# Recognition of CheW by a designed minibinder

The target was the purine-binding chemotaxis protein CheW from Cytophagales, or possibly one domain of it. Its binding site consisted mainly of β-strands, bordered by helical and loop residues, and combined small hydrophobic side chains, exposed backbone and several acidic groups. The binder was a 76-residue miniprotein.

Target sequence: METASVSGAYLTFLLGDEKFAVHVDNVQEVVELNQITKVPNTPDYMLGIINLRGRVLPLLDTRLKLGLPAGERTSKNRILILEIAEADEKTIQIGAIVDVAREVVEINMQQIQKPADIDSYRHSTPVTGIVNNQGDITMIIDINKVFSTADISIVNEF

Starting binder sequence: MPSDWELIGVLKLFQVLPPKKLAKIARLLRLAMKSNQPRDIAVTTRVRYEYEGDRPYYRIEAWKRPMTPAELEAAQ

Here is the predicted structure of the unmutated complex.
């Protein structure tokens, strides 16, 4: 059974030199890096908390969650405000740092190639599809597989 | 668009969308495209309803121009 991504509008972004896409339904906003309040005794990918117009949100490093190097902070870094699924159809919001927010594109499911099927132990990988536009590769991700409720349980206690 | 604006992106959406979702998509496009510009460049989006043959779609255009002196002062 093929894993199908949904046709629709996707926000594209870079982590390092790699291009990724996430469905816009999971993205509430794109904002600039702001003051980060560090939270002690947290994993490296938990950068701290941020204040977005009075709301306190955890800030997570998308690069580190995907096993990529964090790199140096630049003026092009952006925070994607994402909605993450929680139990019982609830959602919570997090901030996810990316290297560059690029654009919004329409992706039809006919353009989407499934990731390599040979490696079945990777069926839980966050990359759910690949779009190849004349050698320009975009990896479609499921943010609920990148970020889990365990990643954010520390902030929920505050 | 006035002559000092330059088109930098076009998104075509062939879906039927609620106005609030369409506005959100246009906002996300504007914010993403702005992030790719130098700080002294203004970016905006414009939504049009158009046809490709008999098939209607929303055309969301992203445009840029240099910021005015007032805009630059406000952005500091």
């Amino acid at each position: 059974m093929e894993t199908a991504s949904v046709s629709g509008a996707y926000l594209t972004f870079l982590l390092g030199d790699e291009k990724f896409a996430v469905h816009v339904d999971n993205v509430q906003e794109v904002v600039e890096l702001n003051q980060i309040t560090k939270v002690p005794n947290t994993p490296d990918y938990m950068l701290g908390i941020i204040n977005l117009r009075g709301r306190v949100l955890p800030l997570l490093d998308t690069r580190l969650k995907l096993g990529l190097p964090a790199g140096e902070r630049t003026s092009k870094n952006r925070i994607l405000i994402l909605e993450i699924a929680e139990a019982d159809e609830k959602t919570i919001q997090i901030g996810a740092i990316v290297d560059v927010a690029r654009e919004v594109v329409e992706i039809n499911m006919q353009q989407i190639q499934k990731p390599a099927d040979i490696d079945s132990y990777r069926h839980s990988t966050p990359v759910t599809g690949i779009v190849n536009n004349q050698g320009d590769i975009t990896m479609i991700i499921d943010i609920n597989k990148v970020f889990s409720t365990a990643d954010i349980s520390i902030v929920n206690e505050f | 668009m006035p002559s000092d604006w330059e088109l930098i992106g076009v998104l075509k959406l062939f879906q039927v969308l609620p106005p609030k979702k369409l506005a959100k998509i246009a906002r996300l496009l504007r914010l993403a495209m702005k992030s790719n510009q130098p700080r002294d460049i203004a970016v905006t989006t414009r939504v049009r309803y158009e046809y490709e043959g008999d098939r209607p779609y929303y055309r969301i255009e992203a445009w840029k121009r240099p910021m005015t002196p007032a805009e630059l002062e406000a952005a500091q």

All structures and binding changes described here were computational predictions, not experimental observations.

In the starting complex, the binder's first helix lay across the site, from K21, paired with target D25, to N36, hydrogen-bonded to the backbone of target A101 and R102. Its first strand placed L11 and L13 against the target stretch from V104 to E106. Each step mutated the parent sequence, meaning the best design up to that point, and was compared with it. Residues belong to the binder unless labelled as the target's.

## 1. Q15R/A32V

With Q15R/A32V, computed binding went up sharply. The loop residue Q15 had only grazed the target, whereas arginine formed a salt bridge with target E106. In the helix, valine kept alanine's contacts with target A101, R102 and E103 and also reached target L11. Either charge pairing or fuller packing could have supplied the gain, and both mutations entered the parent sequence.

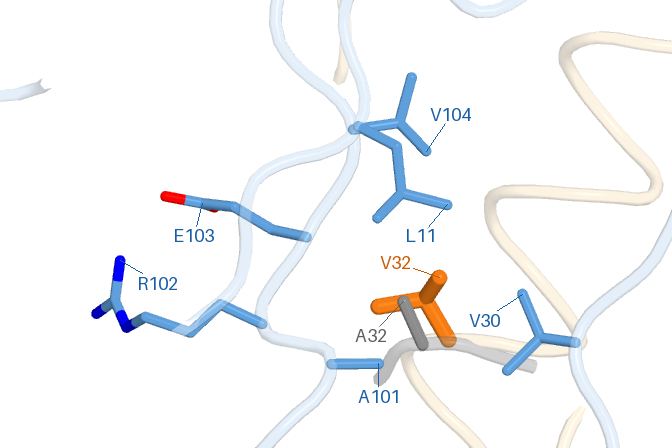
A32V beside target L11 and A101 to V104, with the old side chain gray, the new one orange and target residues blue. The close-ups each come from a single predicted structure, whose polar contacts are dashed; the discussion ignores those that don't recur across predictions.

## 2. I25M

I25M was expected to reduce affinity. Both side chains rested against target A9 from the helix, but with methionine present, nearby L29 lost contact with target V104. The branched, less flexible isoleucine may have organized this hydrophobic patch better, and it was retained.

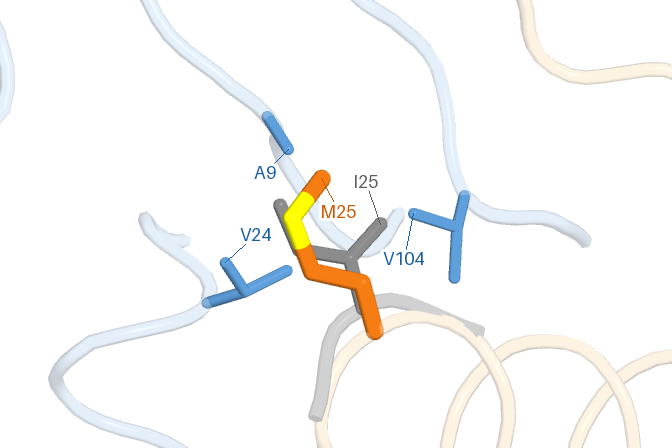
I25M with target A9, V24 and V104.

## 3. R15K/K21E

R15K/K21E was predicted to be severely damaging. The parent's R15 and K21 had formed salt bridges with target E106 and D25, respectively, while the variant could not be placed reliably. Lysine preserved the charge at position 15, so a glutamate facing target D25 was the likelier cause, although the pair did not prove it.

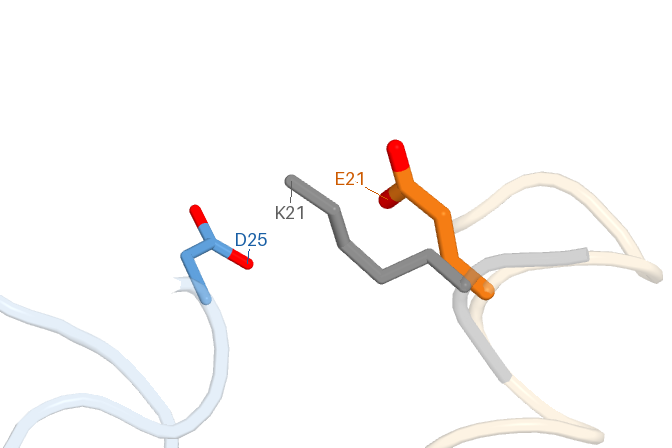
K21E near target D25, with the variant overlaid on the parent pose.

## 4. L13P/L31I

Predicted binding was greatly reduced by L13P/L31I. Isoleucine packed against target V30, which L31 had only brushed, but proline gave up most of the strand residue's contact with target E106. The R15 salt bridge and the contacts of S35 with target R78 also disappeared. Proline lacks an amide hydrogen and restricts the backbone, so it may have distorted the strand.

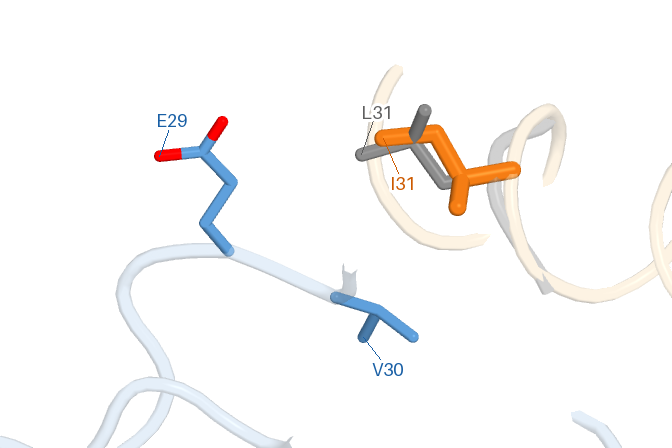
L31I beside target E29 and V30.

## 5. R27D/L29F

The helix mutations R27D/L29F were predicted to be tolerated, leaving binding about unchanged. Aspartate lost arginine's hydrogen bond to the backbone of target Q28, while phenylalanine met target V104 as leucine had. Gains elsewhere, including a backbone hydrogen bond between F14 and target E106, may have offset this and other losses. The parent sequence stayed as it was.

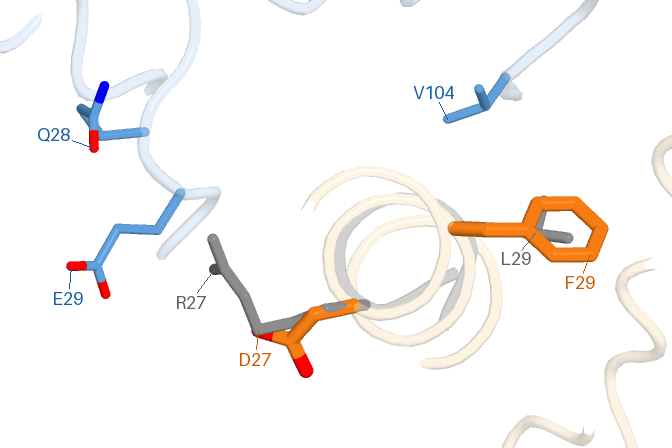
R27D and L29F with target Q28, E29 and V104.

## 6. L31N/N36Y

Computed binding went down steeply with L31N/N36Y. Asparagine 31 bonded to the backbone of target V30. Tyrosine 36 kept the backbone bond to target A101, traded that to target R102 for one to target K76, and lay against target R78. Meanwhile, L29 and V32 lost some hydrophobic partners, suggesting that the new interactions came at the cost of the helix's fit.

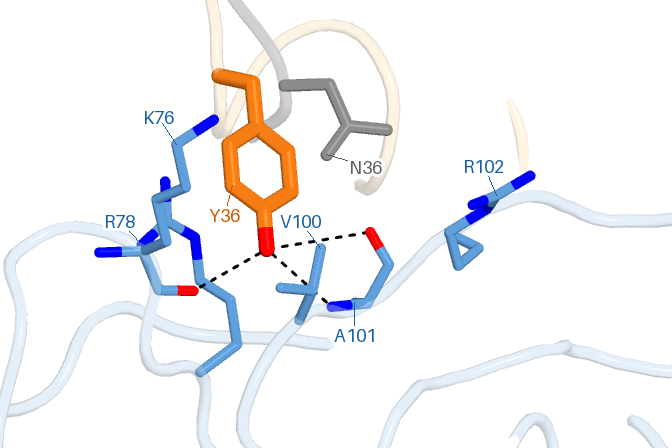
N36Y among target K76, R78, A101 and R102.

## 7. K24G/S35T

K24G/S35T was expected to reduce affinity substantially. Threonine preserved serine's contacts with target R78, but glycine could not replace the hydrogen bonds from K24 to the backbone of target V24 and V27. Their loss, together with glycine's tendency to destabilize helices, offered a plausible explanation, though the branched threonine could also have contributed.

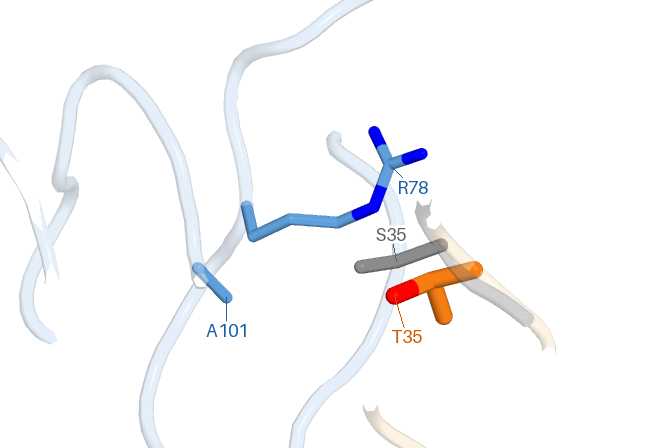
S35T next to target R78 and A101.

## 8. L11H

The strand mutation L11H was predicted to be damaging. Histidine maintained contact with target V104, V105 and E106 and even added a hydrogen bond to the backbone of target V104. That bond perhaps failed to repay the cost of stripping water from a polar ring beside two valines, a setting well matched to leucine.

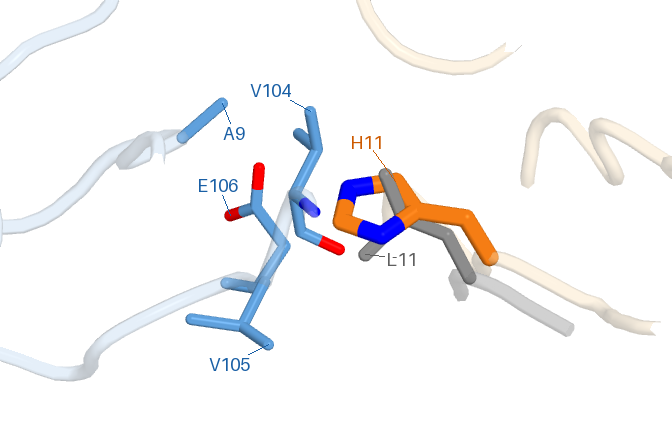
L11H against target V104, V105 and E106.

## 9. L13M/I25Q

After L13M/I25Q, predicted binding was markedly reduced. Methionine only skimmed target E106, against which leucine had packed. Glutamine touched target V24 as well as target A9, but brought a polar amide to these nonpolar groups. Looser strand packing, this chemical mismatch or both could have been responsible.

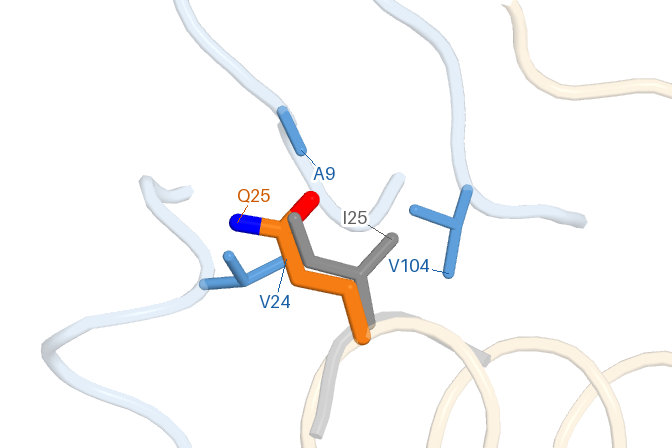
I25Q with target A9, V24 and V104.

## 10. L31F

Computed binding went down with L31F. Leucine had made glancing contact with target E29 and V30, and the larger ring settled against target E29. However, R27, a helical turn away, lost its bond to target Q28. Losing that bond had been tolerated in step 5, so the contacts did not fully explain the decline.

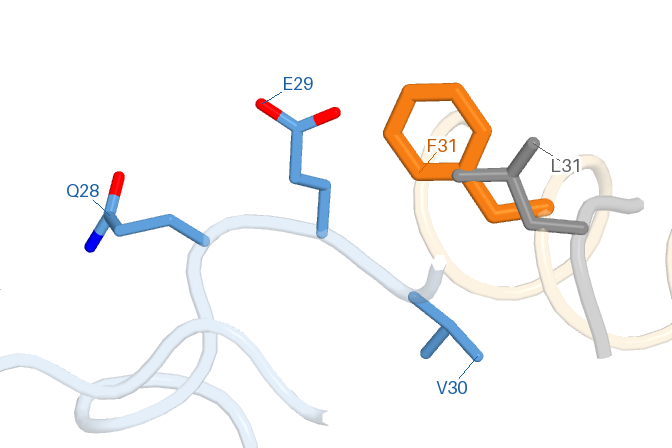
L31F beside target Q28, E29 and V30.

## 11. K21A/K24E

K21A/K24E was predicted to be highly damaging, and no dependable binding arrangement emerged. Alanine could not form the salt bridge to target D25, and glutamate could not donate lysine's hydrogen bonds to the backbone of target V24 and V27. As in steps 3 and 7, this part of the helix appeared to need its positive groups.

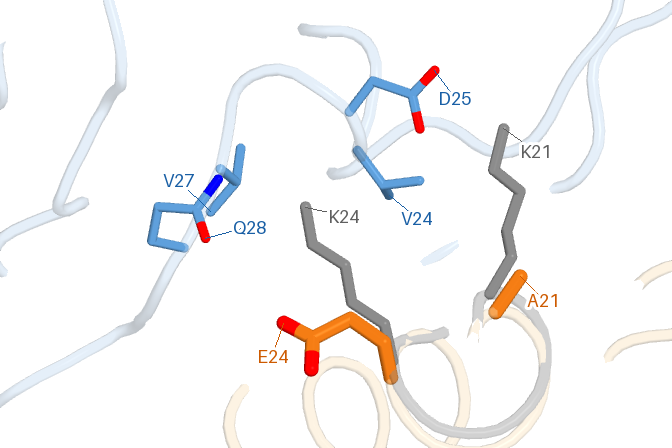
K21A and K24E overlaid on the parent pose, near target V24, D25, V27 and Q28.

## 12. R15Q/N36L

R15Q/N36L was expected to reduce affinity by a wide margin. Returning to glutamine removed the salt bridge to target E106, while leucine, lacking a polar side chain, lost the bonds to the backbone of target A101 and R102. New contacts at F14, I25 and L28 apparently could not make up for the missing polar interactions.

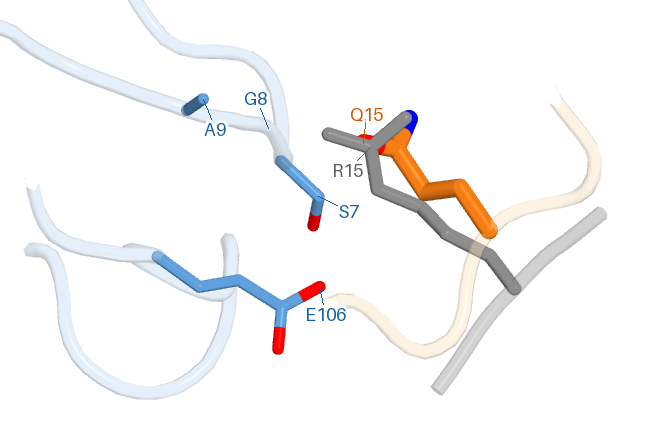
R15Q near target S7, G8, A9 and E106.

## 13. N36Q

N36Q was predicted to be advantageous and was carried into the parent sequence. Like asparagine, glutamine hydrogen-bonded to the backbone of target A101 and R102, so the bonding partners alone did not explain the gain. Its extra methylene may have let the amide reach them with a more comfortable geometry.

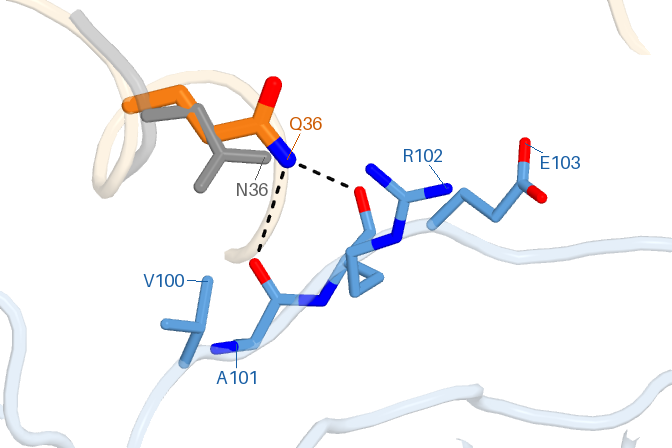
N36Q alongside target V100 to E103.

## 14. R27K/V32D

With R27K/V32D, computed binding went down heavily. The binder adopted a different pose in which neither new residue held a lasting contact. R27 had bonded to target Q28, and V32 had nestled against target L11 and A101 to E103. The cost of burying a carboxylate in valine's place was the more probable reason for the shift.

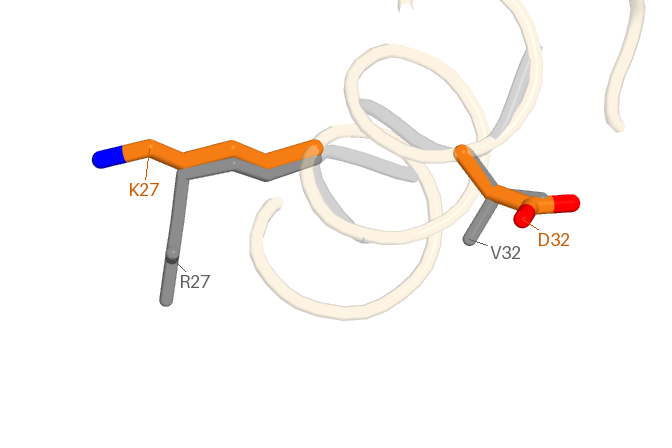
R27K and V32D, with the parent binder overlaid on the variant's pose.

## 15. K21E/S35N

Predicted binding was drastically reduced by K21E/S35N, and the binder's placement became uncertain. As in step 3, glutamate replaced the lysine paired with target D25, again suggesting charge repulsion. The larger asparagine might also have disturbed the fit that S35 had against target R78.

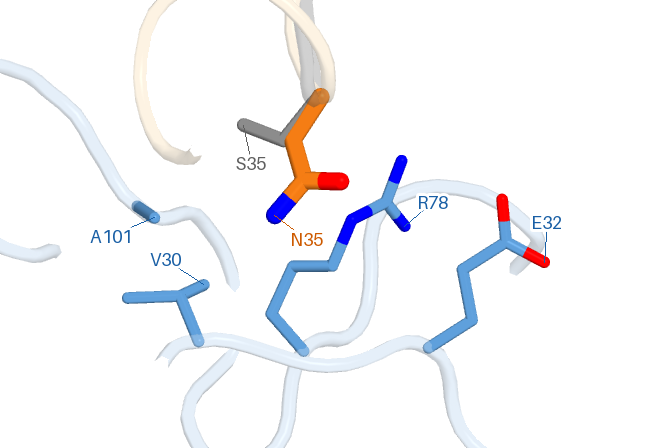
S35N overlaid on the parent pose, with target V30, E32, R78 and A101.

## 16. L31R

L31R alone was predicted to be severely damaging. In this parent sequence, leucine lay against target E29, but the variant yielded no trustworthy complex to interpret. A neighboring acid was evidently not enough to favor arginine, whose long, charged side chain may have been hard to accommodate there.

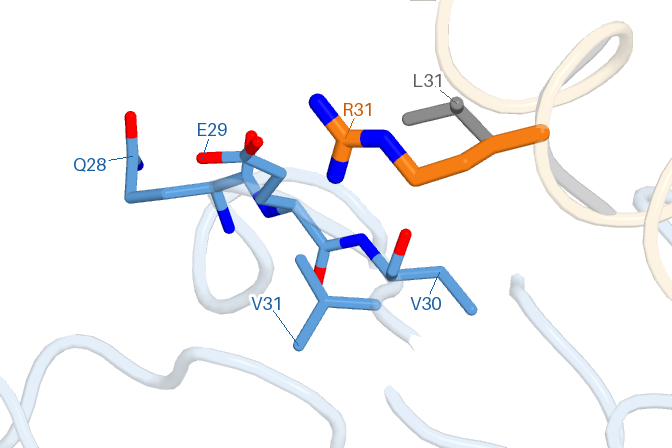
L31R overlaid on the parent pose, beside target Q28 to V31.

## 17. R15D/Q36F

R15D/Q36F was expected to reduce affinity greatly, and no well-defined pose was found. Aspartate put a negative charge where arginine had paired with target E106, and phenylalanine removed the amide that had bonded to target A101 and R102. Either change could have undermined the interface.

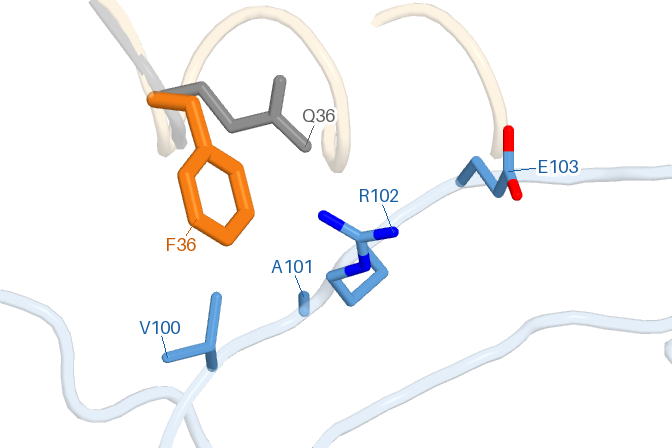
Q36F overlaid on the parent pose, near target V100 to E103.

## 18. G9N/V32A

Predicted binding was improved by G9N/V32A. In the strand, G9 had made no stable contact, whereas asparagine hydrogen-bonded to target E103. Alanine kept only target A101 from valine's partners, but L29 now reached target E103 and Q36 reached target V100. The new bond, a slight resettling of the helix or both may have helped, and the pair joined the parent sequence.

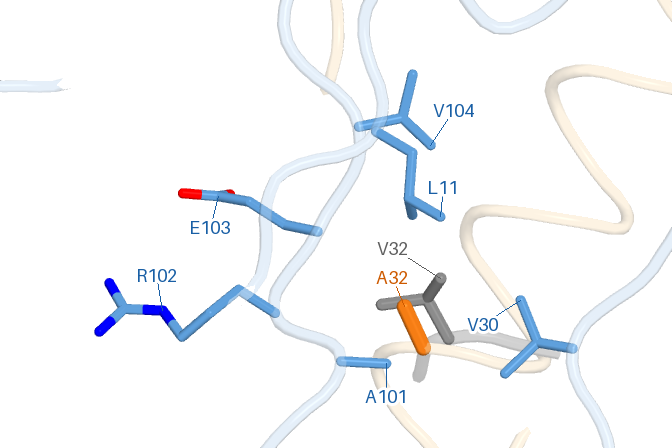
V32A with target L11, V30 and A101 to V104.

## 19. R15F/Q36N

Computed binding went down with R15F/Q36N. Phenylalanine lay against target G8 and E106 but could not form arginine's salt bridge. Asparagine kept the backbone hydrogen bonds while losing glutamine's packing against target V100 and R102. Given step 13, the shorter amide probably shared responsibility with the lost charge.

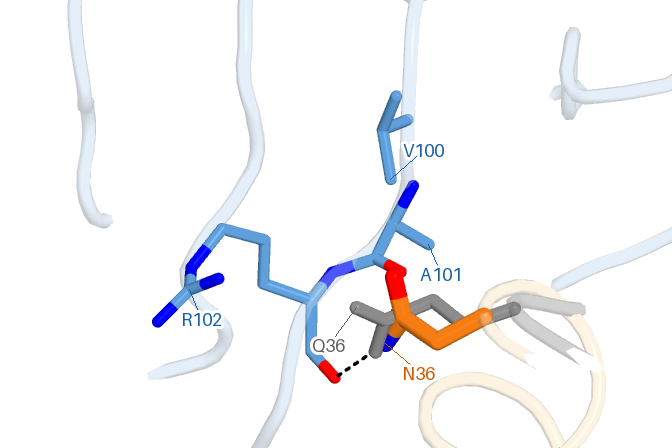
Q36N beside target V100, A101 and R102.

## The resulting interface

The best design came from step 18 and was expected to bind far more strongly than the starting sequence. It carried G9N/Q15R/N36Q, with position 32 back at alanine. Its confidently modelled interface also included a salt bridge from the loop residue R39 to target E32.

Final binder sequence: MPSDWELINVLKLFRVLPPKKLAKIARLLRLAMKSQQPRDIAVTTRVRYEYEGDRPYYRIEAWKRPMTPAELEAAQ

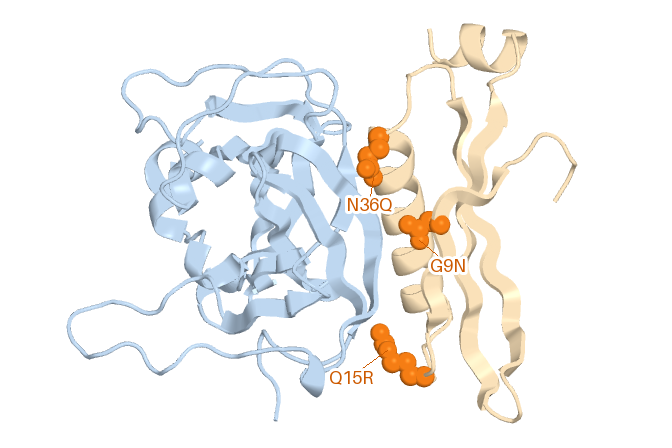
The final complex, with the target pale blue, the binder pale orange and side chains that differ from the start as orange spheres.

The predictions favored a hydrophobic center built from L11 and L13 on the strand and I25, L28, L29 and L31 on the helix, with a small nonpolar residue, alanine or valine, at position 32. Around it they favored positive side chains: R15 facing target E106, K21 facing target D25, and K24 donating hydrogen bonds to the target backbone. At the far end of the helix, the preferred residues were a small serine at 35 and an amide at 36, with glutamine ahead of asparagine. An asparagine at 9 suited target E103, although its contribution was never isolated, and positions 27 and 29 accepted one joint substitution.

The predictions disfavored acidic residues at 15, 21, 24 and 32, proline at 13, glycine at 24, and leucine or aromatic residues at 36, all on the evidence of paired mutations. Single mutations argued against histidine at 11, methionine at 25, and phenylalanine or arginine at 31. Added contacts did not by themselves improve predicted binding, particularly when polar or bulky groups took the place of aliphatic ones.